Mutational analysis of a nanobody against an S4 domain protein

The target was an RNA-binding S4 domain-containing protein from Actinomycetes, and the binder was a 126-residue nanobody. Structures came from modelling, and effects on binding were predicted from the modelled interfaces, not measured.

Target sequence: MTGRCAAAGQDGPVDEIAVDERGIRLGQLLKVWGAVDTGGEVKALLEAGEVQVNGRPARGRGAQLRVGDVVAHGGRRVRLVAAPG

Starting nanobody, numbered sequentially along the chain: QVQLVESGGGLVQAGGSLRLSCAASGRTSSTNAMGWFRQAPGKEREIVGAILWSDGTTYYADSVRGRVTISRDYAQNTVYLQMNSLKPEDTAVYYCAAGRVYRTGGGSYILLLNYWGQGTQVTVSS

Backbone model:
């Protein structure tokens, strides 16, 4: 443990996206989340390897996401949670 | 820039009631939904419910359904969480969040909540 230390075990805010049973595909999530402005930018972002899903490089914009998944880009994370019904 | 300030938290005995408030400023048309989340010690943050600004439609998590009511005061840009029949397991930090609903047809929706307040502590004693 070195440098500036955040309190151990403290959970900070992480963006949340609530989805129902239909879920969301990665490309739509990136647009909704604001990682890209247009759908054309999704392909370039994914090819750059800067998007992770559950800690692994994303495979493509059509990847189906589900509750519990975490998407990371640009030092930010969003967690998929169940939409209230 | 959307700013959210929660208030109304505190200590309450089991079976009691509490009303939380969330004052929002800087809202734009792109911020059409508000939500309440909570995080108990050692647990992940979970949604409590949400409300749409336009028509006041509300959504609630199953864990709190029937015990909470979300309402809004459109003129004051304020959202409320009324909690009744409180239990010790309701002890948590409660966060107000703001964001956008996207309707996807067939009754489905996506809710992005990306503006967050500082949180207000609710402690329910036995």
């Amino acid at each position: 443990m070195t440098g500036r230390c955040a309190a151990a075990g403290q959970d900070g805010p992480v963006d949340e996206i609530a989805v129902d049973e239909r879920g969301i595909r990665l490309g739509q999530l990136l647009k909704v989340w604001g990682a890209v402005d247009t759908g054309g930018e999704v392909k370039a972002l994914l090819e750059a390897g800067e998007v992770q899903v559950n800690g692994r490089p994303a495979r493509g914009r059509g990847a189906q996401l589900r509750v519990g998944d975490v998407v990371a880009h640009g030092g930010r994370r969003v967690r998929l949670v169940a939409a209230p019904g | 820039q959307v700013q959210l300030v929660e208030s109304g938290g505190g200590l309450v005995q089991a079976g009691g009631s509490l009303r939380l408030s969330c004052a929002a400023s800087g809202r734009t048309s792109s911020t059409n939904a508000m939500g309440w989340f909570r995080q108990a010690p050692g647990k992940e943050r979970e949604i409590v419910g949400a409300i749409l600004w336009s028509d006041g439609t509300t959504y609630y998590a199953d864990s709190v359904r029937g015990r909470v009511t979300i309402s809004r005061d459109y003129a004051q840009n304020t959202v409320y969480l009324q909690m009744n029949s409180l239990k010790p397991e309701d002890t948590a930090v409660y966060y107000c969040a703001a964001g956008r609903v996207y309707r996807t047809g067939g009754g489905s929706y996506i809710l992005l909540l990306n503006y967050w307040g500082q949180g207000t502590q609710v402690t329910v004693s036995s």

The site comprised an acidic strand, Val14 to Val19, the adjoining loop bearing Asp20, Arg22 and Ile24, a helical patch at Val32 and Trp33, and the C-terminal stretch from Arg79 onward. The nanobody's CDR3 ran along the strand, while its framework residues Arg45 and Glu44 formed salt bridges with target Glu16 and Arg79, respectively. Each mutant was made from, and compared with, the best design so far, called the reference.

For Y102F, in CDR3, the predicted change in binding was an increase. Phenylalanine rested against target Val32 as tyrosine had, and a ring without a hydroxyl may suit that nonpolar surface better. Framework Tyr60 also gained a backbone hydrogen bond with target Gly85. This mutant became the reference.

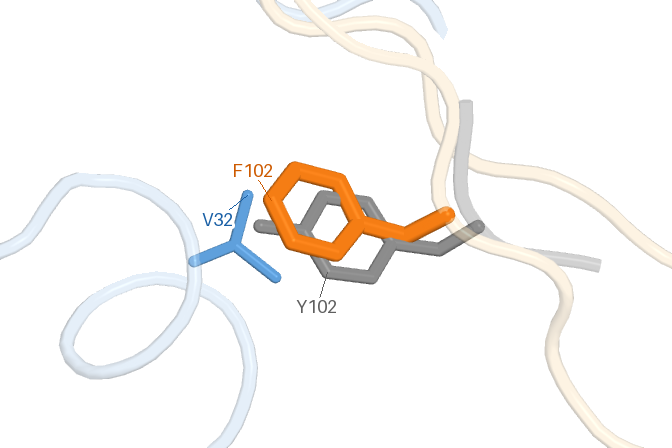
Y102F beside target Val32, with the old side chain in gray, the new one in orange and target residues in blue. Here and below, any dashes link polar atoms that lie close in one sampled model; the text goes by what most predictions agree on, which may be fewer bonds.

The binder bearing G105P, also in CDR3, was predicted to engage the target far less tightly than the reference. Gly105 had made a backbone hydrogen bond to target Arg22, whereas the mutant could not be placed with confidence. Proline may have restricted the loop in this sequence, though an uncertain model cannot establish a cause.

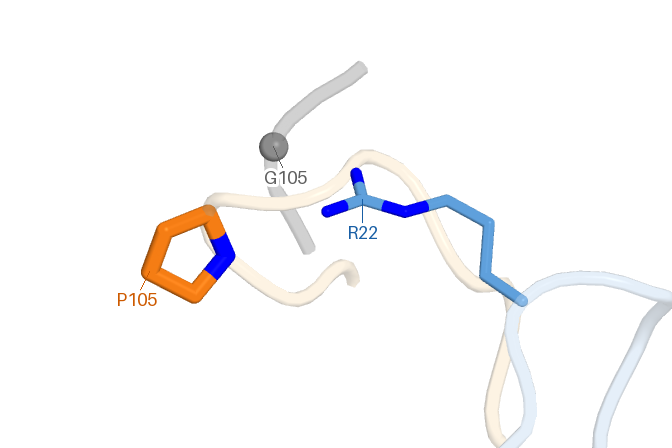
G105P near target Arg22, with the mutant laid onto the earlier design's pose.

L113F was computed to outperform the reference by a large margin. This CDR3 position kept its backbone hydrogen bond with target Glu16, and framework Trp116 gained packing and a hydrogen bond with target Asp15. The new ring showed no target contact of its own, so it may have acted indirectly, by settling the base of the loop. The reference now carried Y102F/L113F.

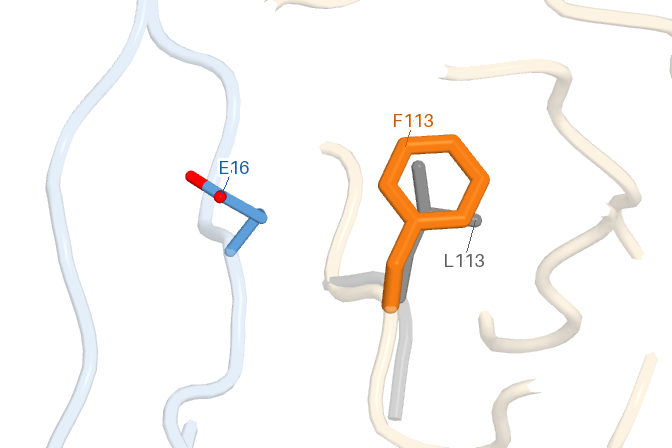
L113F beside target Glu16.

L112P was likely a major setback. Leu112 of CDR3 had packed against target Ile17, and no reliable pose emerged without it. Proline shortens the hydrophobic side chain and constrains the backbone, and either could matter between binder residues 111 and 113, which both pair with the target strand.

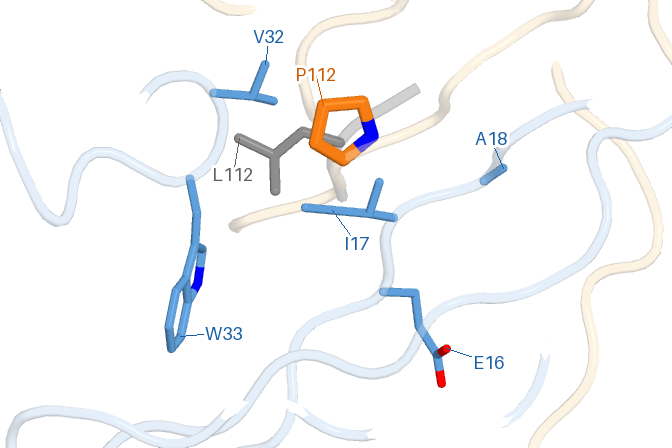
L112P laid onto the earlier design's pose, among target Glu16, Ile17, Ala18, Val32 and Trp33.

For the CDR3 mutant S108D/L112D/N114E, predicted binding fell sharply. In the reference, Ser108 hydrogen-bonded to target Asp20 and Arg22, Leu112 lay against Ile17, and Asn114 grazed Asp15. The mutant had no dependable pose. Added carboxylates would plausibly be unwelcome beside acidic residues and at a hydrophobic contact, but their separate effects were unresolved.

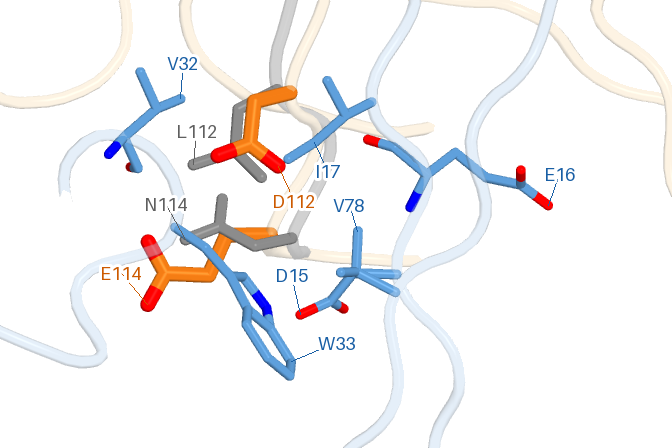
L112D and N114E laid onto the earlier design's pose, near target Asp15, Glu16, Ile17, Val32, Trp33 and Val78.

The binder bearing Y59P/I110F/L111E was expected to bind much more weakly than the reference. Tyr59 of CDR2 had contacted target Pro84 and Gly85. In CDR3, Ile110 had met target Ile24, and Leu111 had both packed against Ala18 and paired with its backbone. The mutant's placement was uncertain. Losing an aromatic ring, enlarging a packed side chain and charging a nonpolar contact could each have contributed.

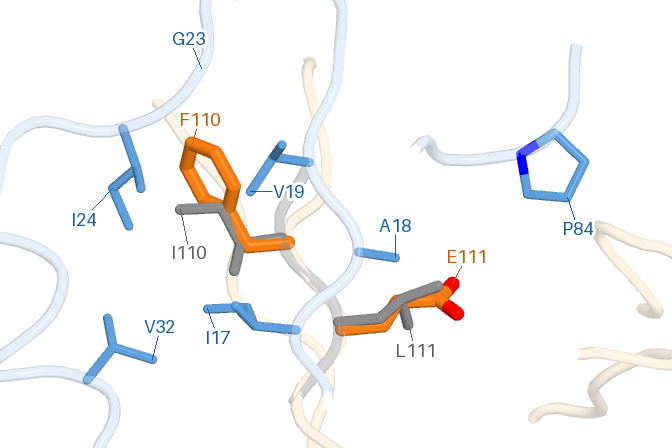
I110F and L111E with target Ile17, Ala18, Val19, Gly23, Ile24, Val32 and Pro84.

G105P, now made in the Y102F/L113F background, performed like the reference in the prediction. Position 105 lost its backbone hydrogen bond to target Arg22, while binder Ile110 and Asn114 gained packing with target Val19 and Asp15, respectively. Proline was therefore not inherently incompatible with this loop, and Phe113 may have made the interface more forgiving. The reference was unchanged.

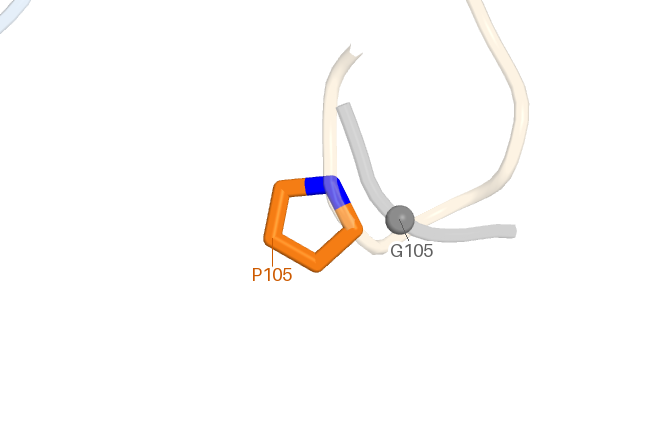
G105P, with no target residue close enough to be drawn.

T104D was likely neutral. Thr104 of CDR3 had no persistent target contact, whereas aspartate formed a salt bridge with target Arg22, and binder Asn114 settled against target Asp15. An exposed ion pair often barely repays the cost of displacing water, which may explain the lack of gain. The mutation was not kept.

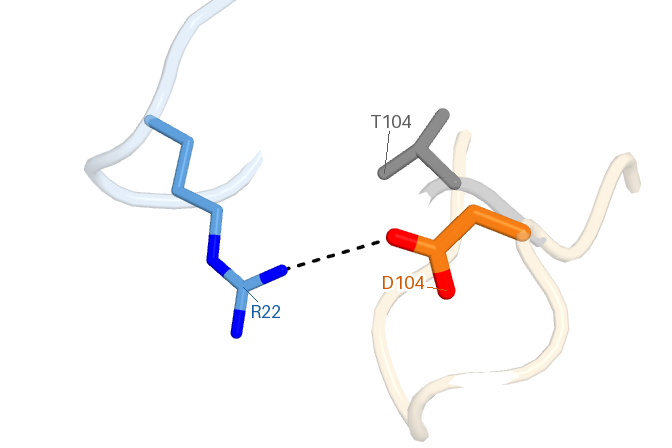
T104D beside target Arg22.

For W53T, in CDR2, predicted binding was essentially unchanged. Neither tryptophan nor threonine made lasting contact with the target, consistent with a position outside the interface. The reference kept Trp53.

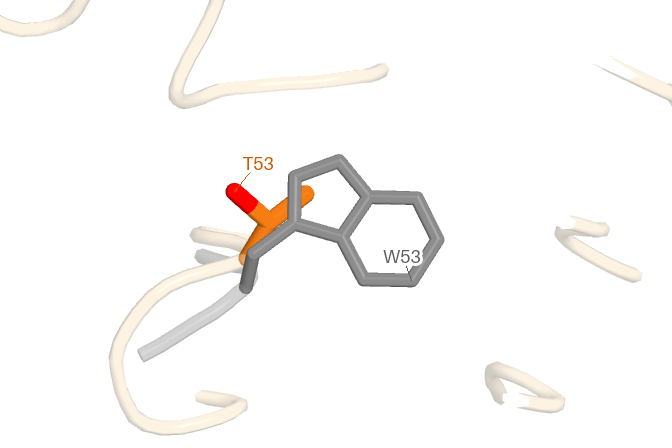
W53T, with no target residue within drawing distance.

The binder bearing G105P/S108R/Y109P, all in CDR3, was modelled to bind about as tightly as the reference. Arg108 replaced serine's hydrogen bonds with packing against target Asp20 and Arg22 and a salt bridge to Asp20, but brought its positive charge close to Arg22. Pro105 lost the bond to Arg22. Tyr109 had packed against target Ala83 and hydrogen-bonded to the Pro84 backbone, whereas Pro109 only brushed Ala18. Binder Asn114 again met target Asp15. Gains and losses may have cancelled, and the reference stood.

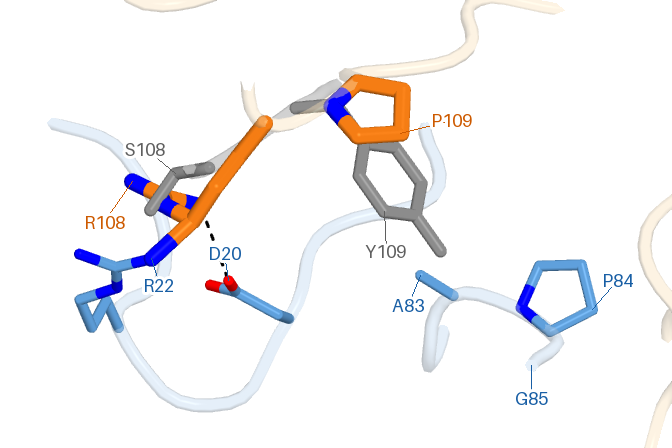
S108R and Y109P with target Asp20, Arg22, Ala83, Pro84 and Gly85.

F113Y was computed to underperform the reference. The backbone hydrogen bond with target Glu16 persisted, so the contacts did not explain the decline. Together with L113F, the result suggested that this position prefers a wholly nonpolar ring, perhaps because a hydroxyl is poorly accommodated at the base of CDR3. Phe113 was retained.

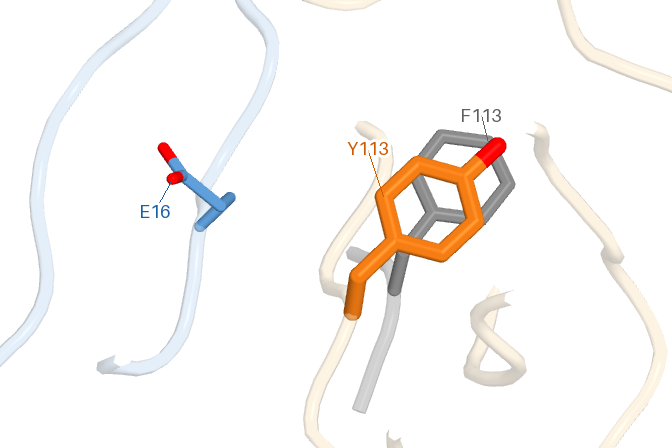
F113Y beside target Glu16.

T57R/G105P/Y109P was likely an improvement. Position 57, in CDR2, had no stable target contact before or after. Pro105 this time preserved the backbone hydrogen bond to target Arg22, while Pro109 gave up tyrosine's contacts and only grazed Ala18 and Ala83. Binder Ser108 traded its earlier hydrogen bonds for a backbone bond to target Asp20, Asn114 gained packing with Asp15, and Ile110 left Ile24. The prolines may have stiffened CDR3 in a suitable shape, but they had brought no net gain alongside S108R, and no single mutation could be credited. All three entered the reference.

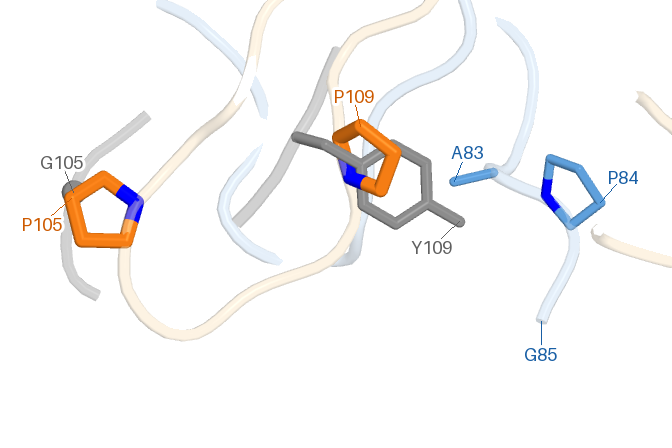
Y109P and G105P, with target Ala83, Pro84 and Gly85.

For G106D/G107T/L112P, in CDR3, the prediction was a large decrease in binding. Both glycines had lightly touched target Arg22, Gly107 had also grazed Asp20, and Leu112 had packed against Ile17 and Trp33. No trustworthy pose was obtained. Since L112P alone had done the same in an earlier background, little could be learned about the glycines.

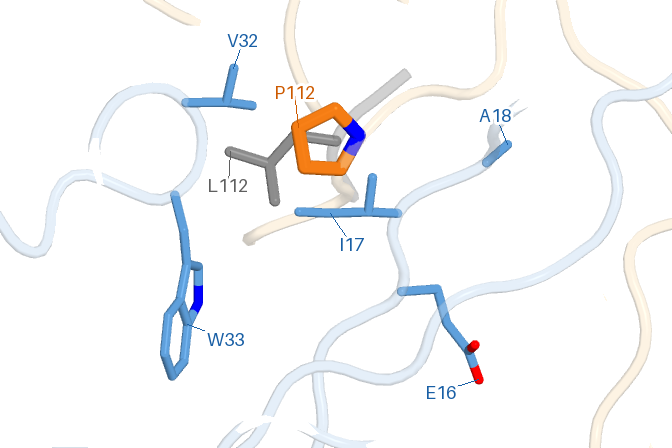
L112P laid onto the earlier design's pose, near target Glu16, Ile17, Ala18, Val32 and Trp33.

The binder bearing T58Y/S108R/N114K was predicted to hold the target far less tightly than the reference. In CDR2, Tyr58 lost threonine's slight contact with target Gly85. Arg108 exchanged serine's backbone bond to target Asp20 for a salt bridge, again near the like charge of Arg22. Lys114 still packed against target Asp15 but approached Arg76. Binder Ile110 regained target Ile24 and Arg45 moved away from Arg79, but framework Arg65 and Trp116 lost packing with Gly85 and Asp15, respectively. Repulsion may have contributed, although S108R had been tolerated in another combination.

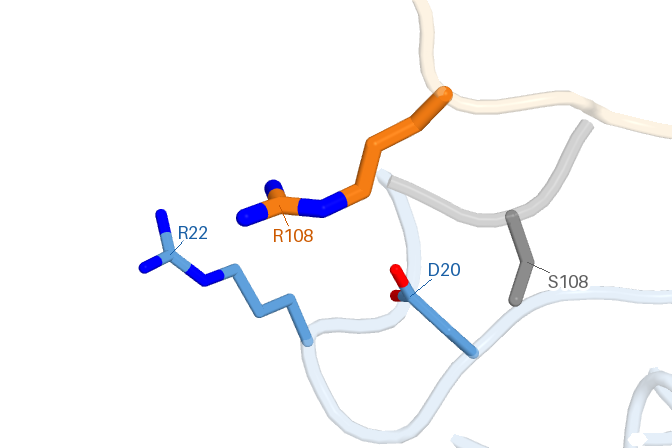
S108R with target Asp20 and Arg22, the old binder laid onto the new pose.

T58L/L111M/F113R fell far below the reference in predicted binding. Thr58 had only skimmed target Gly85, but Leu111 had packed against Ala18 and Pro84, and the backbones of Leu111 and Phe113 had paired with Ala18 and Glu16. The mutant could not be positioned reliably. Replacing Phe113 with a charged residue was a plausible cause, given the effect of a mere hydroxyl there, but it was not tested alone.

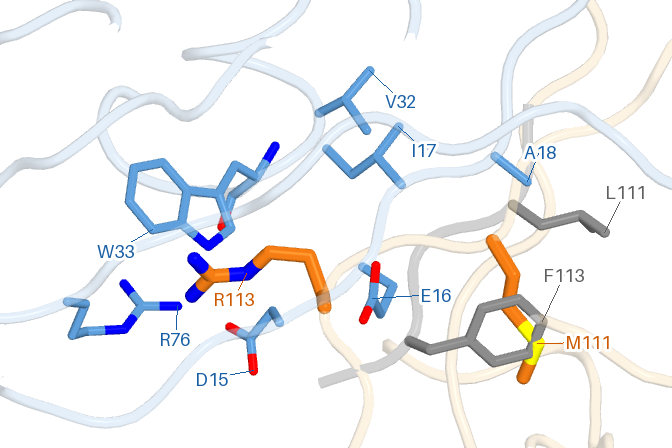
F113R and L111M laid onto the earlier design's pose, among target Asp15, Glu16, Ile17, Ala18, Val32, Trp33 and Arg76.

L112E was likely a severe setback. Leucine had lain against target Ile17 and Trp33, and the glutamate mutant yielded no convincing pose. Glutamate lacks proline's backbone restriction, so the simplest inference covering the proline, aspartate and glutamate mutants was that this patch needs a sizeable hydrophobic side chain.

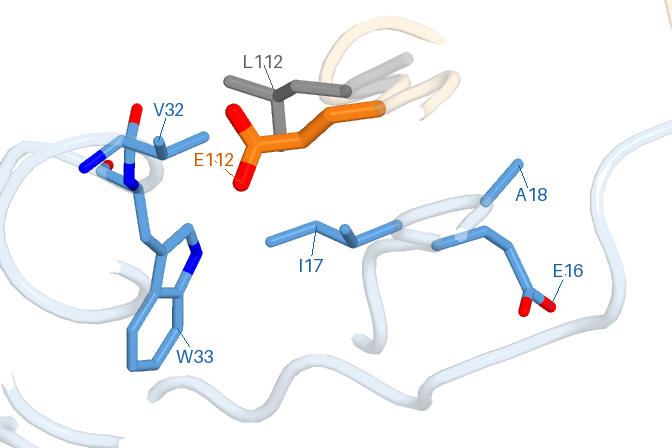
L112E laid onto the earlier design's pose, among target Glu16, Ile17, Ala18, Val32 and Trp33.

The best design overall carried T57R/Y102F/G105P/Y109P/L113F. Its modelled interface was confident, and its predicted binding was far better than that of the starting nanobody.

Final sequence: QVQLVESGGGLVQAGGSLRLSCAASGRTSSTNAMGWFRQAPGKEREIVGAILWSDGRTYYADSVRGRVTISRDYAQNTVYLQMNSLKPEDTAVYYCAAGRVFRTPGGSPILLFNYWGQGTQVTVSS

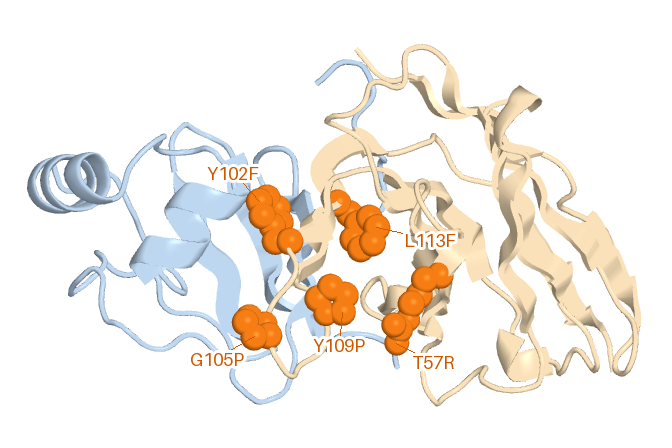
The final complex, with the target in pale blue, the binder in pale orange and side chains that differ from the start as orange spheres.

The predictions favored a binder whose CDR3 pairs with the target strand, through the backbones of Leu111 and Phe113 at target Ala18 and Glu16, and covers the neighboring nonpolar surface. They favored leucine at 112 against target Ile17 and Trp33, phenylalanine at 102 against Val32, and phenylalanine over leucine or tyrosine at 113. Binder Glu44, Arg45 and Trp116 held the charged end of the site, and Ile47, Tyr59 and Tyr60 met the target's C-terminus, though most of these were never varied. Binder positions 53 and 104 tolerated the substitutions tried, and prolines at 105 and 109 were acceptable in the right background. The predictions argued against proline or an acid at 112 and polar groups at 113, and, less firmly, against new charges at 111 and 114. Added salt bridges to target Asp20 or Arg22 accompanied no predicted gain.